Scientist: How does a nanobody grip a site that mixes oily side chains with charged ones, spread across helices and loops? The target is a bacterial core-binding (CB) domain-containing protein.

Target sequence: MDSRERYPDNAMMFAPEIPLRWQEFIDRREALLLNYGYNTARAYWADLQDWFEWAVERDKDVLALSEKERKQYIALLRRRKYSESTIRRRLVVLGLLMALGAPSIV

Starting nanobody: QLQLQESGPGLVKPSETLSLTCTVSGGFIGFFGFNWGWIRQPPGKGLEWIGDIYASGRTKYNPSLENRVTISVDTSKNQFSLKLSSVTAADTAVYYCARILFIGRKGIYFSVRGQGTLVTVSS

Backbone model:
């Protein structure tokens, strides 16, 4: 199954606009991925989407990667049996996204 | 910049088929990771998700409408379309095409949408 596995129950038939922080994440992802070829961009997109959905499901700030949240996410990926190299790649790509638009770097 | 624009008849007779096309510019509809869909807002009501389609052609529809809805995509024209059959006055609404985001239990959202087009179902 691709990036979308399940559709909601009837109570979720309204389609509100995404919160501003989610739009910022999506905008940063698009800007970041323009720097890569198709295959790499597709892999990084999937890495970033997995974090985004995990954060949204737990009502977390999608643009904040605290040490606590990083450890929780790493533990989840290990339970899913991802290799250490895959986990490392995801954290690197997520860090690149988080650095975009950061006030101290701009 | 990604832009979506609806086109089609603004008036449809009861029992006929409502047909709309969305043209996407400033981006490629066939690029991975995007769902493209239709939402509508009947007068005085909230936004209702109609359905969406992946670039692959896989579709998902609102269960309350699924018997009457067909969404299709034409990647060569960078377009996707809506057909809603057997319309009644209850189908009068502003129809929007949109880039759809689905988040598990959180629901269905849109990130970019068109300006909307009013479709009136009237004798």
């Amino acid at each position: 199954m691709d990036s979308r596995e399940r559709y909601p129950d009837n109570a979720m038939m309204f389609a509100p606009e995404i919160p501003l922080r989610w739009q910022e994440f999506i905008d940063r992802r698009e800007a970041l991925l323009l720097n890569y070829g198709y295959n790499t961009a597709r892999a990084y997109w999937a890495d970033l989407q997995d974090w985004f959905e995990w954060a949204v499901e737990r009502d977390k700030d999608v643009l904040a990667l605290s040490e606590k949240e990083r450890k929780q996410y790493i533990a989840l990926l290990r339970r899913r049996k991802y290799s250490e190299s895959t986990i490392r790649r995801r954290l690197v790509v997520l860090g690149l996204l988080m650095a975009l638009g950061a006030p101290s770097i701009v | 910049q990604l832009q979506l624009q609806e086109s089609g008849p603004g008036l449809v007779k009861p029992s006929e088929t409502l047909s709309l096309t969305c043209t996407v510019s400033g981006g490629f509809i066939g690029f991975f990771g995007f769902n493209w869909g239709w939402i509508r807002q009947p007068p005085g009501k909230g936004l209702e998700w109609i359905g969406d389609i992946y670039a692959s052609g896989r579709t998902k529809y609102n269960p309350s409408l699924e018997n009457r809805v067909t969404i299709s995509v034409d990647t060569s024209k960078n377009q996707f379309s809506l057909k809603l059959s057997s319309v009644t006055a209850a189908d009068t609404a502003v129809y929007y095409c949109a880039r759809i985001l689905f988040i598990g239990r959180k629901g269905i959202y849109f990130s970019v949408r068109g300006q909307g087009t009013l479709v009136t179902v009237s004798s």

Colleague: It has to cover nonpolar surface while giving polar groups partners. All structures and binding effects here are computed predictions, not laboratory measurements. Numbering is sequential along each chain, with no antibody scheme.

Scientist: What do N35Y, F102H, G104S and F110L do to the binder?

Colleague: Computed binding holds about level, so the start remains the working design. In CDR3, His102 only grazes the target, whereas Phe102 rests against target Arg4 and Tyr7. Leu110 keeps the backbone hydrogen bonds to target Pro16 and Ile18, which may help explain the tolerance.

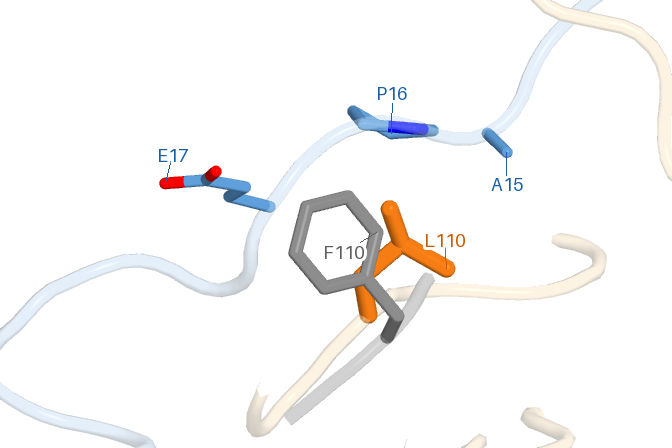
F110L beside target Ala15, Pro16 and Glu17, with the old side chain gray, the new one orange and target residues blue. In every panel, a dashed line is a polar contact in that particular model; a bond that most other predictions lack is treated as absent in the text.

Scientist: What about F31I, F34L, K106A and S111R?

Colleague: Computed binding goes down, and the mutant cannot be placed reliably. Alanine cannot reproduce Lys106's salt bridge to target Asp59, which is one plausible cost.

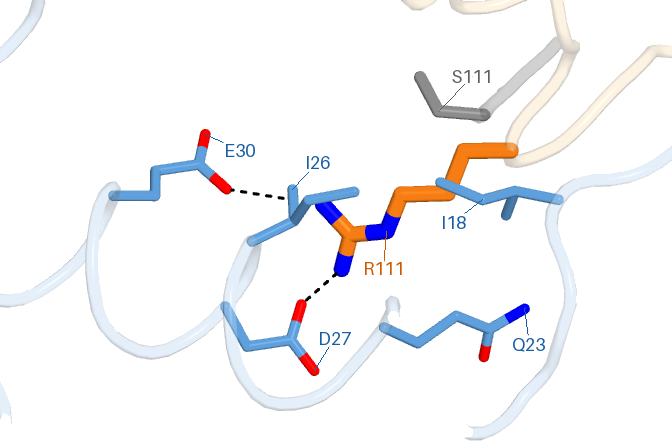
S111R near target Ile18, Gln23 and Ile26.

Scientist: And K60D, L101I and R105Y?

Colleague: Computed binding drops sharply, with no trustworthy pose. Tyrosine cannot replace Arg105's salt bridge to target Glu57, and K60D reverses a charge beside target Tyr7. Either might contribute.

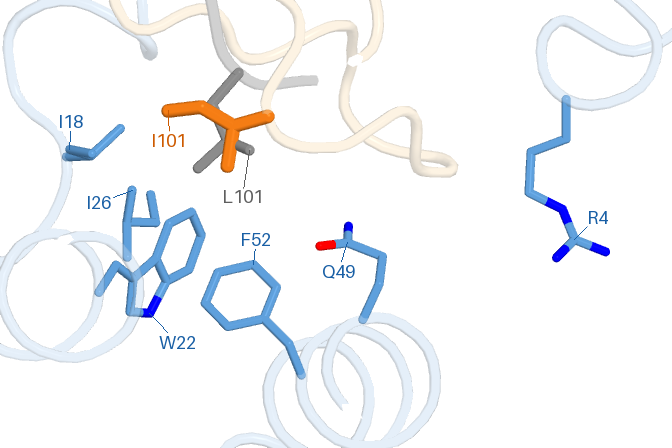
L101I among target Ile18, Trp22, Ile26 and Phe52.

Scientist: How do F32W, R105F and F110R fare?

Colleague: They bring computed binding down. In CDR1, Phe32 nestles against target Tyr38, Ala41, Arg42 and Trp45. Tryptophan keeps only Tyr38 and Ala41, suggesting that the larger ring fits less well. Arg110 gains a salt bridge to target Glu17, but position 105 loses its bridge to target Glu57.

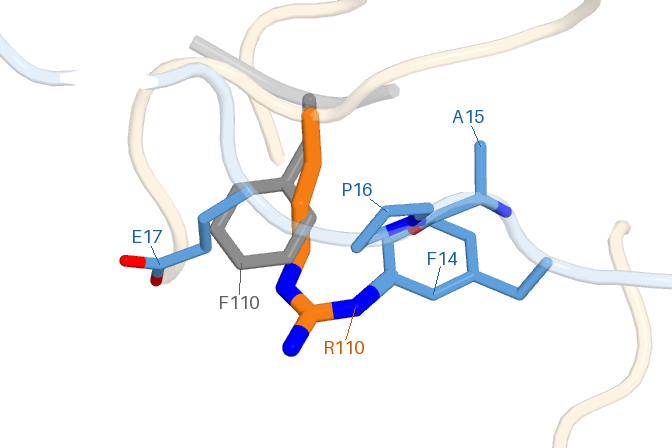
F110R beside target Ala15, Pro16 and Glu17.

Scientist: What happens with F34L, I103F and I108L?

Colleague: Computed binding goes up, and this becomes the working design. Phe103 keeps isoleucine's contacts with target Trp22, Phe52 and Val56 and also reaches Glu53, so its ring may fill this largely nonpolar patch better. Leu108 still meets target Tyr7, and Leu34 has no lasting contact. No mutation is isolated, so the credit stays shared.

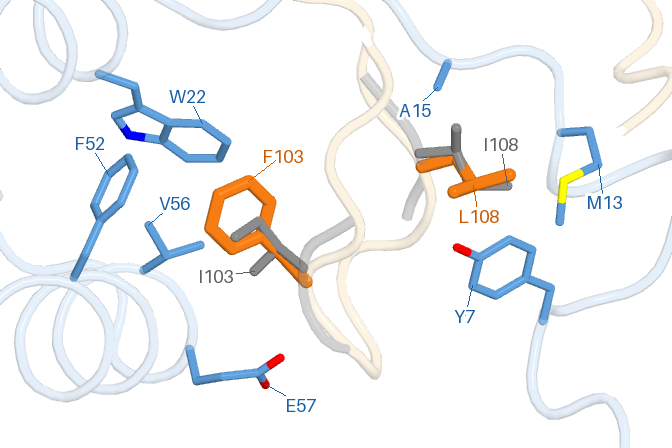
I103F and I108L with target Tyr7, Trp22, Phe52 and Val56.

Scientist: And L34Y, F102Y and S111D?

Colleague: Computed binding falls. The pose shifts, Tyr34 hydrogen-bonds to target Glu30, and Asp111 adds a backbone bond to target Gln23. Tyr102 keeps target Tyr7 but loses Pro8. With so much gained, the contacts do not readily explain the decline.

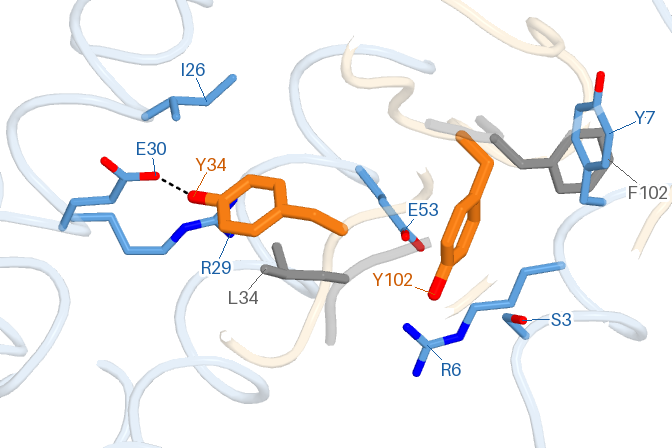
F102Y and L34Y with target Tyr7, Ile26 and Glu30.

Scientist: What about N35Y, F102Y, G104P and F110Y?

Colleague: Computed binding rises, and all four mutations join the working design. Tyr110 keeps the backbone bonds to target Pro16 and Ile18 while extending its packing from target Ala15 to Pro16 and Glu17. Tyr102 retains target Tyr7 and Pro8, Tyr35 makes no steady contact, and Pro104 may stiffen CDR3. In CDR2, Thr59 gains a backbone bond and Lys60 a salt bridge, both to target Glu5. The benefit cannot be assigned to one mutation.

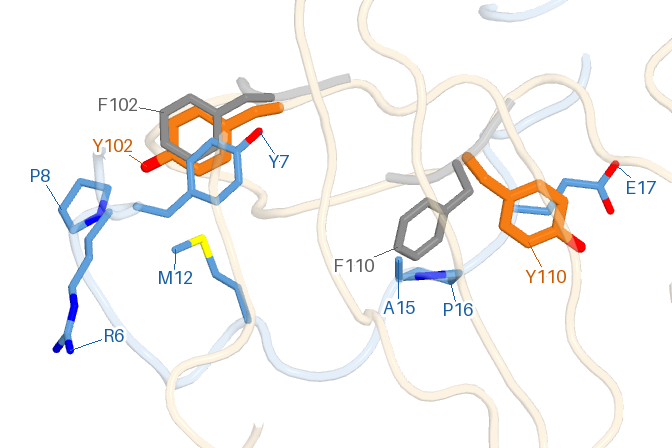
F110Y and F102Y with target Tyr7, Pro8, Ala15, Pro16 and Glu17.

Scientist: How about D52L, Y61Q and R105Y?

Colleague: Down goes computed binding. Leucine cannot make Asp52's hydrogen bond to target Tyr7, Gln61 loses the ring's contact with target Arg4, and the links to target Glu5 from binder Thr59 and Lys60 break. Tyr105 still holds target Glu57, so CDR2 seems the likelier source of the loss.

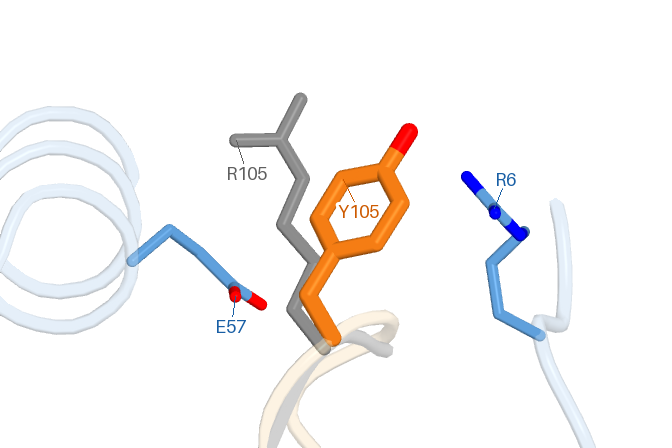
R105Y near target Arg6 and Glu57.

Scientist: And R105K, G107Y and Y110H?

Colleague: Computed binding goes far down. Lys105 keeps the charge but loses target Glu57, while Tyr107 meets target Phe14 and His110 retains the backbone pairing. The binder shifts, and its Asp52 loses the bond to target Tyr7. Replacing glycine with a bulky ring may reshape the loop.

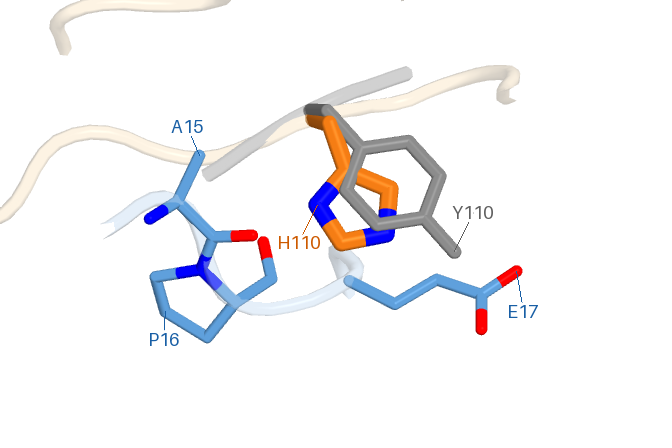
Y110H beside target Ala15, Pro16 and Glu17.

Scientist: What do G33S, D52T, Y102R and Y110R do?

Colleague: They lower computed binding greatly. Thr52 lacks the bond to target Tyr7, and neither arginine reproduces its tyrosine's packing on the target loops. In the altered pose, Ser33 reaches target Gln49, but binder Phe32 loses most of its helical patch.

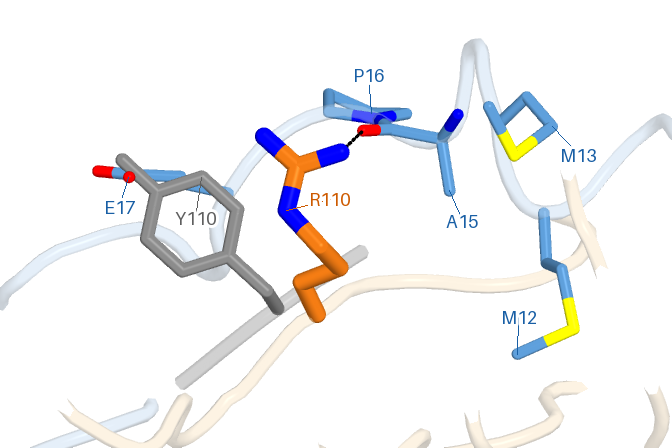
Y110R near target Met13, Ala15, Pro16 and Glu17.

Scientist: And K60E, Y61L, Y102P and G107Y?

Colleague: The drop in computed binding is large. Glu60 puts a negative charge where lysine pairs with target Glu5, probably inviting repulsion. Leu61 loses target Arg4, and as the binder moves, position 102 leaves target Tyr7 and Pro8 for Trp45 and Gln49.

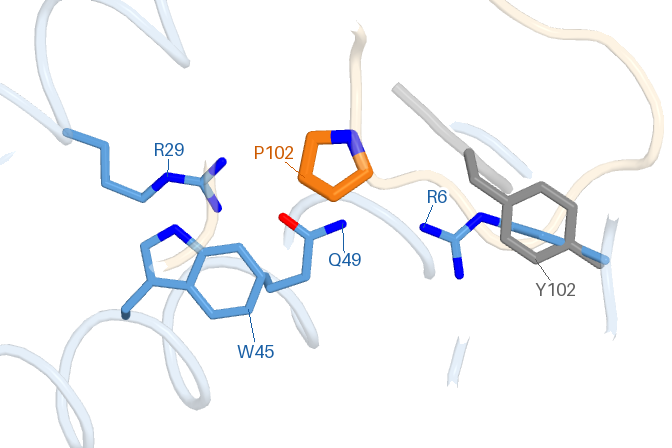
Y102P near target Trp45 and Gln49, with the old binder laid onto the new pose.

Scientist: What about R105N, K106V, Y109K and Y110D?

Colleague: Computed binding plunges, and no dependable pose emerges. The mutant removes Lys106's charge beside target Asp59 and swaps the rings covering target Pro16 and its neighbours for charged groups, which are presumably costly to bury.

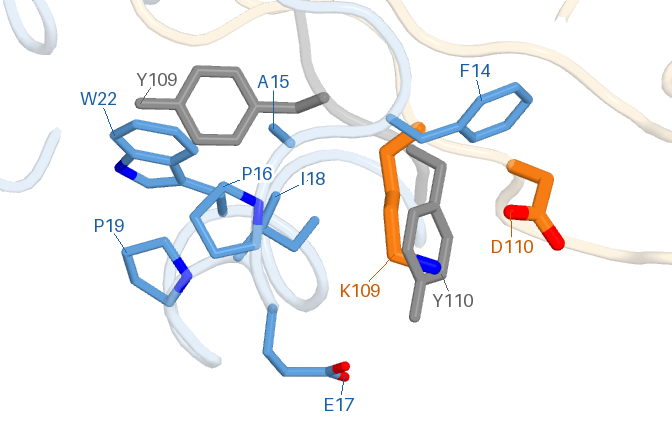
Y109K and Y110D with target Pro16, Glu17, Ile18 and Trp22.

Scientist: How do K60N, K106R, Y110F and S111H fare?

Colleague: Computed binding goes down steeply. Asn60 loses the salt bridge to target Glu5, and Phe110 loses target Pro16 and Glu17 as the pose changes. Arg106 still pairs with target Asp59 and His111 bonds to target Gln23, apparently without compensating.

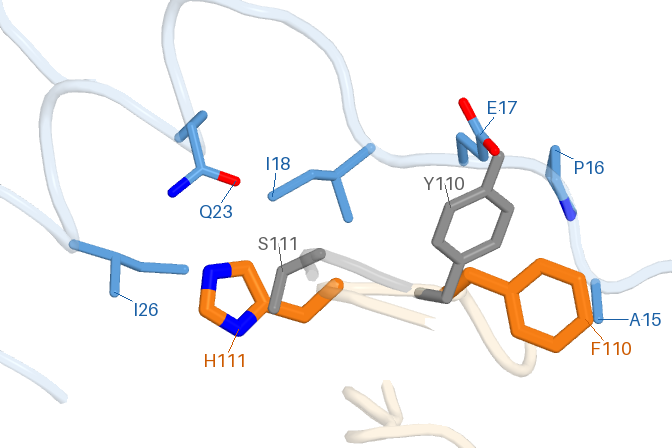
Y110F and S111H with target Ala15, Ile18, Gln23 and Ile26.

Scientist: And P104K, K106R and Y109L?

Colleague: Computed binding ends up much lower. Leu109 keeps target Ile18 and Trp22 but trades Pro16 for Ala15. Arg106 keeps the salt bridge, and Lys104 only brushes target Glu53. The binder shifts and loses backbone bonds to target Glu5 and Met13, perhaps because CDR3's shape helps position the rest.

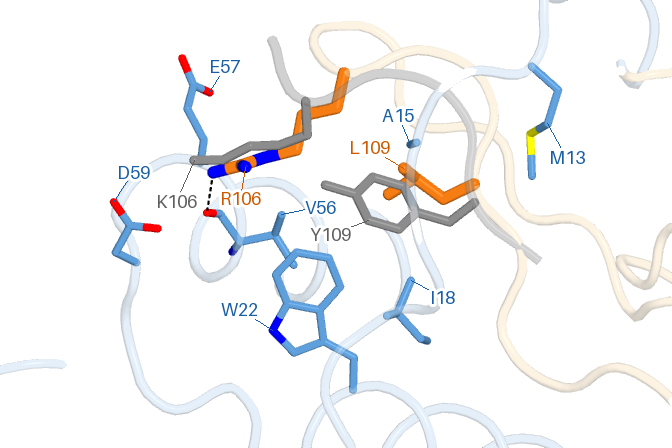
Y109L and K106R with target Ile18, Trp22, Val56 and Asp59.

Scientist: What happens with K106L, L108I, Y110F and S111D?

Colleague: Computed binding falls a long way. Leu106 still touches target Val56 but cannot pair with Asp59. In the shifted pose, Phe110 loses the backbone bonds to target Pro16 and Ile18, so separate anchors seem to fail together.

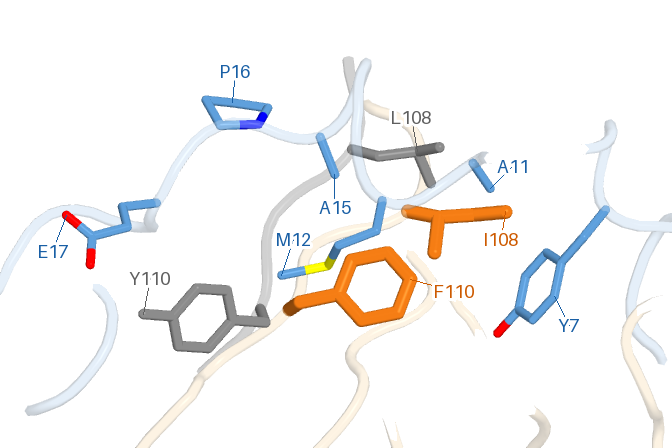
Y110F and L108I with target Tyr7, Met12, Ala15 and Pro16.

Scientist: And the binder mutations R58P, Y61F, R105Y and Y109N?

Colleague: They send computed binding sharply down. Small, polar Asn109 keeps target Ile18 but leaves Pro16 and Trp22, and Tyr105 loses the backbone bond to target Glu57. The pose moves, Phe61 loses target Arg4, and Thr59's bond to target Glu5 breaks, possibly disturbed by the adjacent proline.

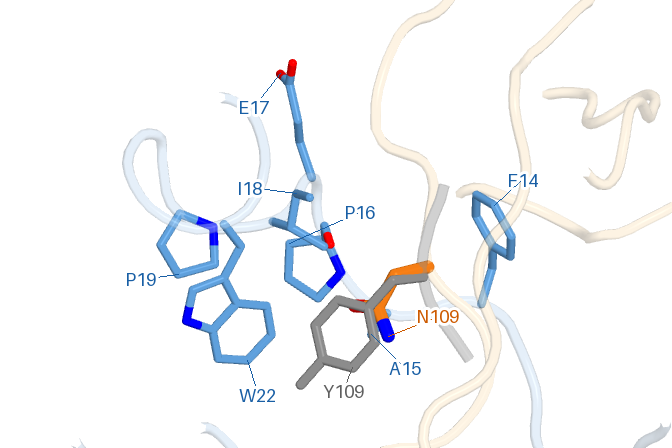
Y109N beside target Pro16, Ile18 and Trp22.

Scientist: What about L101I, K106R and Y110F?

Colleague: Computed binding goes far down, conservative though these mutations are. Ile101 settles against target Ile18 and Ile26, Arg106 keeps target Asp59, and Phe110 keeps tyrosine's contacts. Local contacts explain little, but the binder shifts and its Trp49 and Thr59 lose their backbone bonds to target Met13 and Glu5.

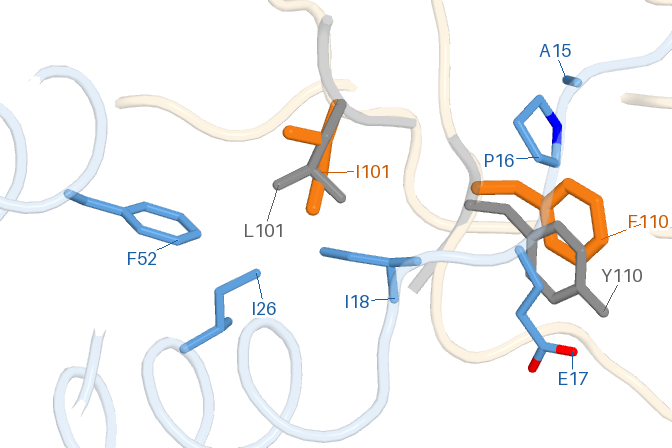
Y110F and L101I with target Pro16, Ile18, Ile26 and Phe52.

Scientist: And K60N, L101I, P104R and K106R?

Colleague: Computed binding declines. Arg104 gains a salt bridge to target Glu57, Arg106 keeps target Asp59, and Ile101 meets target Ile26. However, Asn60 retains only target Tyr7, and the backbone bonds to target Glu5 and Met13 disappear, which may outweigh the gains.

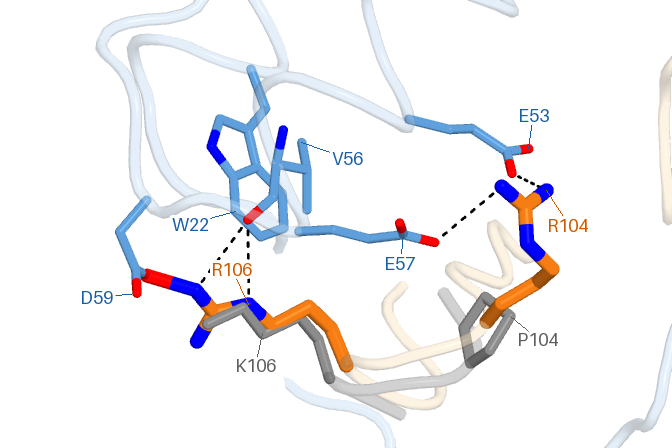
K106R and P104R with target Val56, Glu57 and Asp59.

Scientist: How about F32V, L101I and Y109P?

Colleague: Computed binding drops heavily. Val32 holds only target Arg42, and Pro109 leaves target Pro16, Ile18 and Trp22 for Tyr7 in a changed pose. Ile101 meets target Ile18 and Ile26, but that seems a poor exchange for two rings.

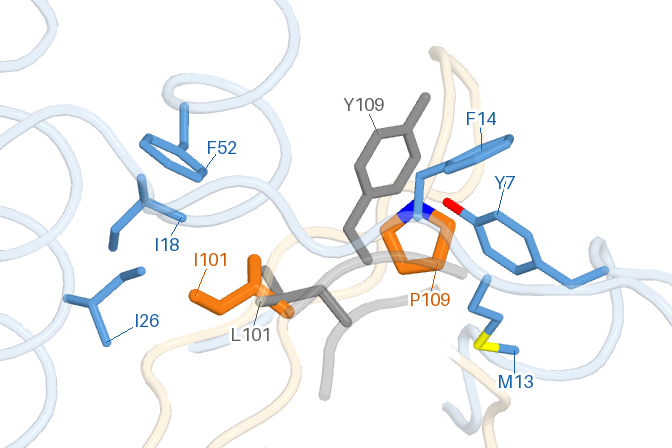
Y109P and L101I near target Tyr7, Ile18 and Ile26, with the old binder laid onto the new pose.

Scientist: Which design comes out best overall?

Colleague: The one carrying F34L, N35Y, F102Y, I103F, G104P, I108L and F110Y. Its computed binding is far above the start's, although confidence in the interface is only moderate.

Final sequence: QLQLQESGPGLVKPSETLSLTCTVSGGFIGFFGLYWGWIRQPPGKGLEWIGDIYASGRTKYNPSLENRVTISVDTSKNQFSLKLSSVTAADTAVYYCARILYFPRKGLYYSVRGQGTLVTVSS

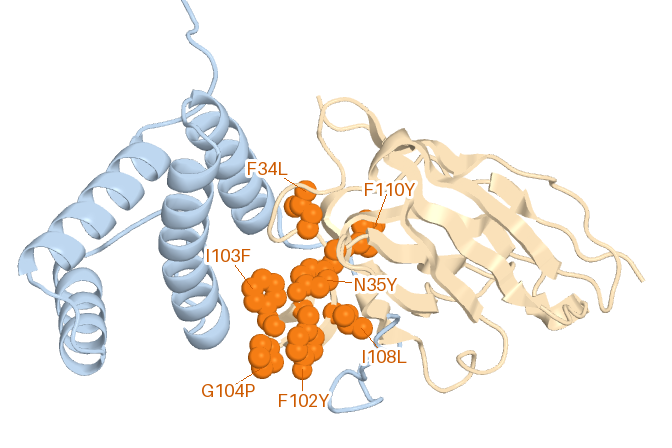
The final complex, with the target pale blue, the binder pale orange and side chains that differ from the start as orange spheres.

Scientist: So what does this target want from a binder?

Colleague: The predictions favor rings on its nonpolar patches: Phe32 against target Tyr38 and Trp45, Phe103 against target Trp22, Phe52 and Val56, and Tyr109 and Tyr110 along the target loop from Ala15 to Ile18, where position 110 also pairs backbones. Target Tyr7 is covered by binder Trp49, Tyr102 and Leu108, with a hydrogen bond to binder Asp52.

They also favor matched charges: Lys60 with target Glu5, Arg99 with target Glu30, and Lys106 with target Asp59. Because mutations come in groups, these preferences are inferences. The predictions argue against shrinking or charging the interface rings, removing Lys60's charge, adding bulk at Gly107, and even conservative combinations that cost binder Trp49 and Thr59 their backbone bonds to the target.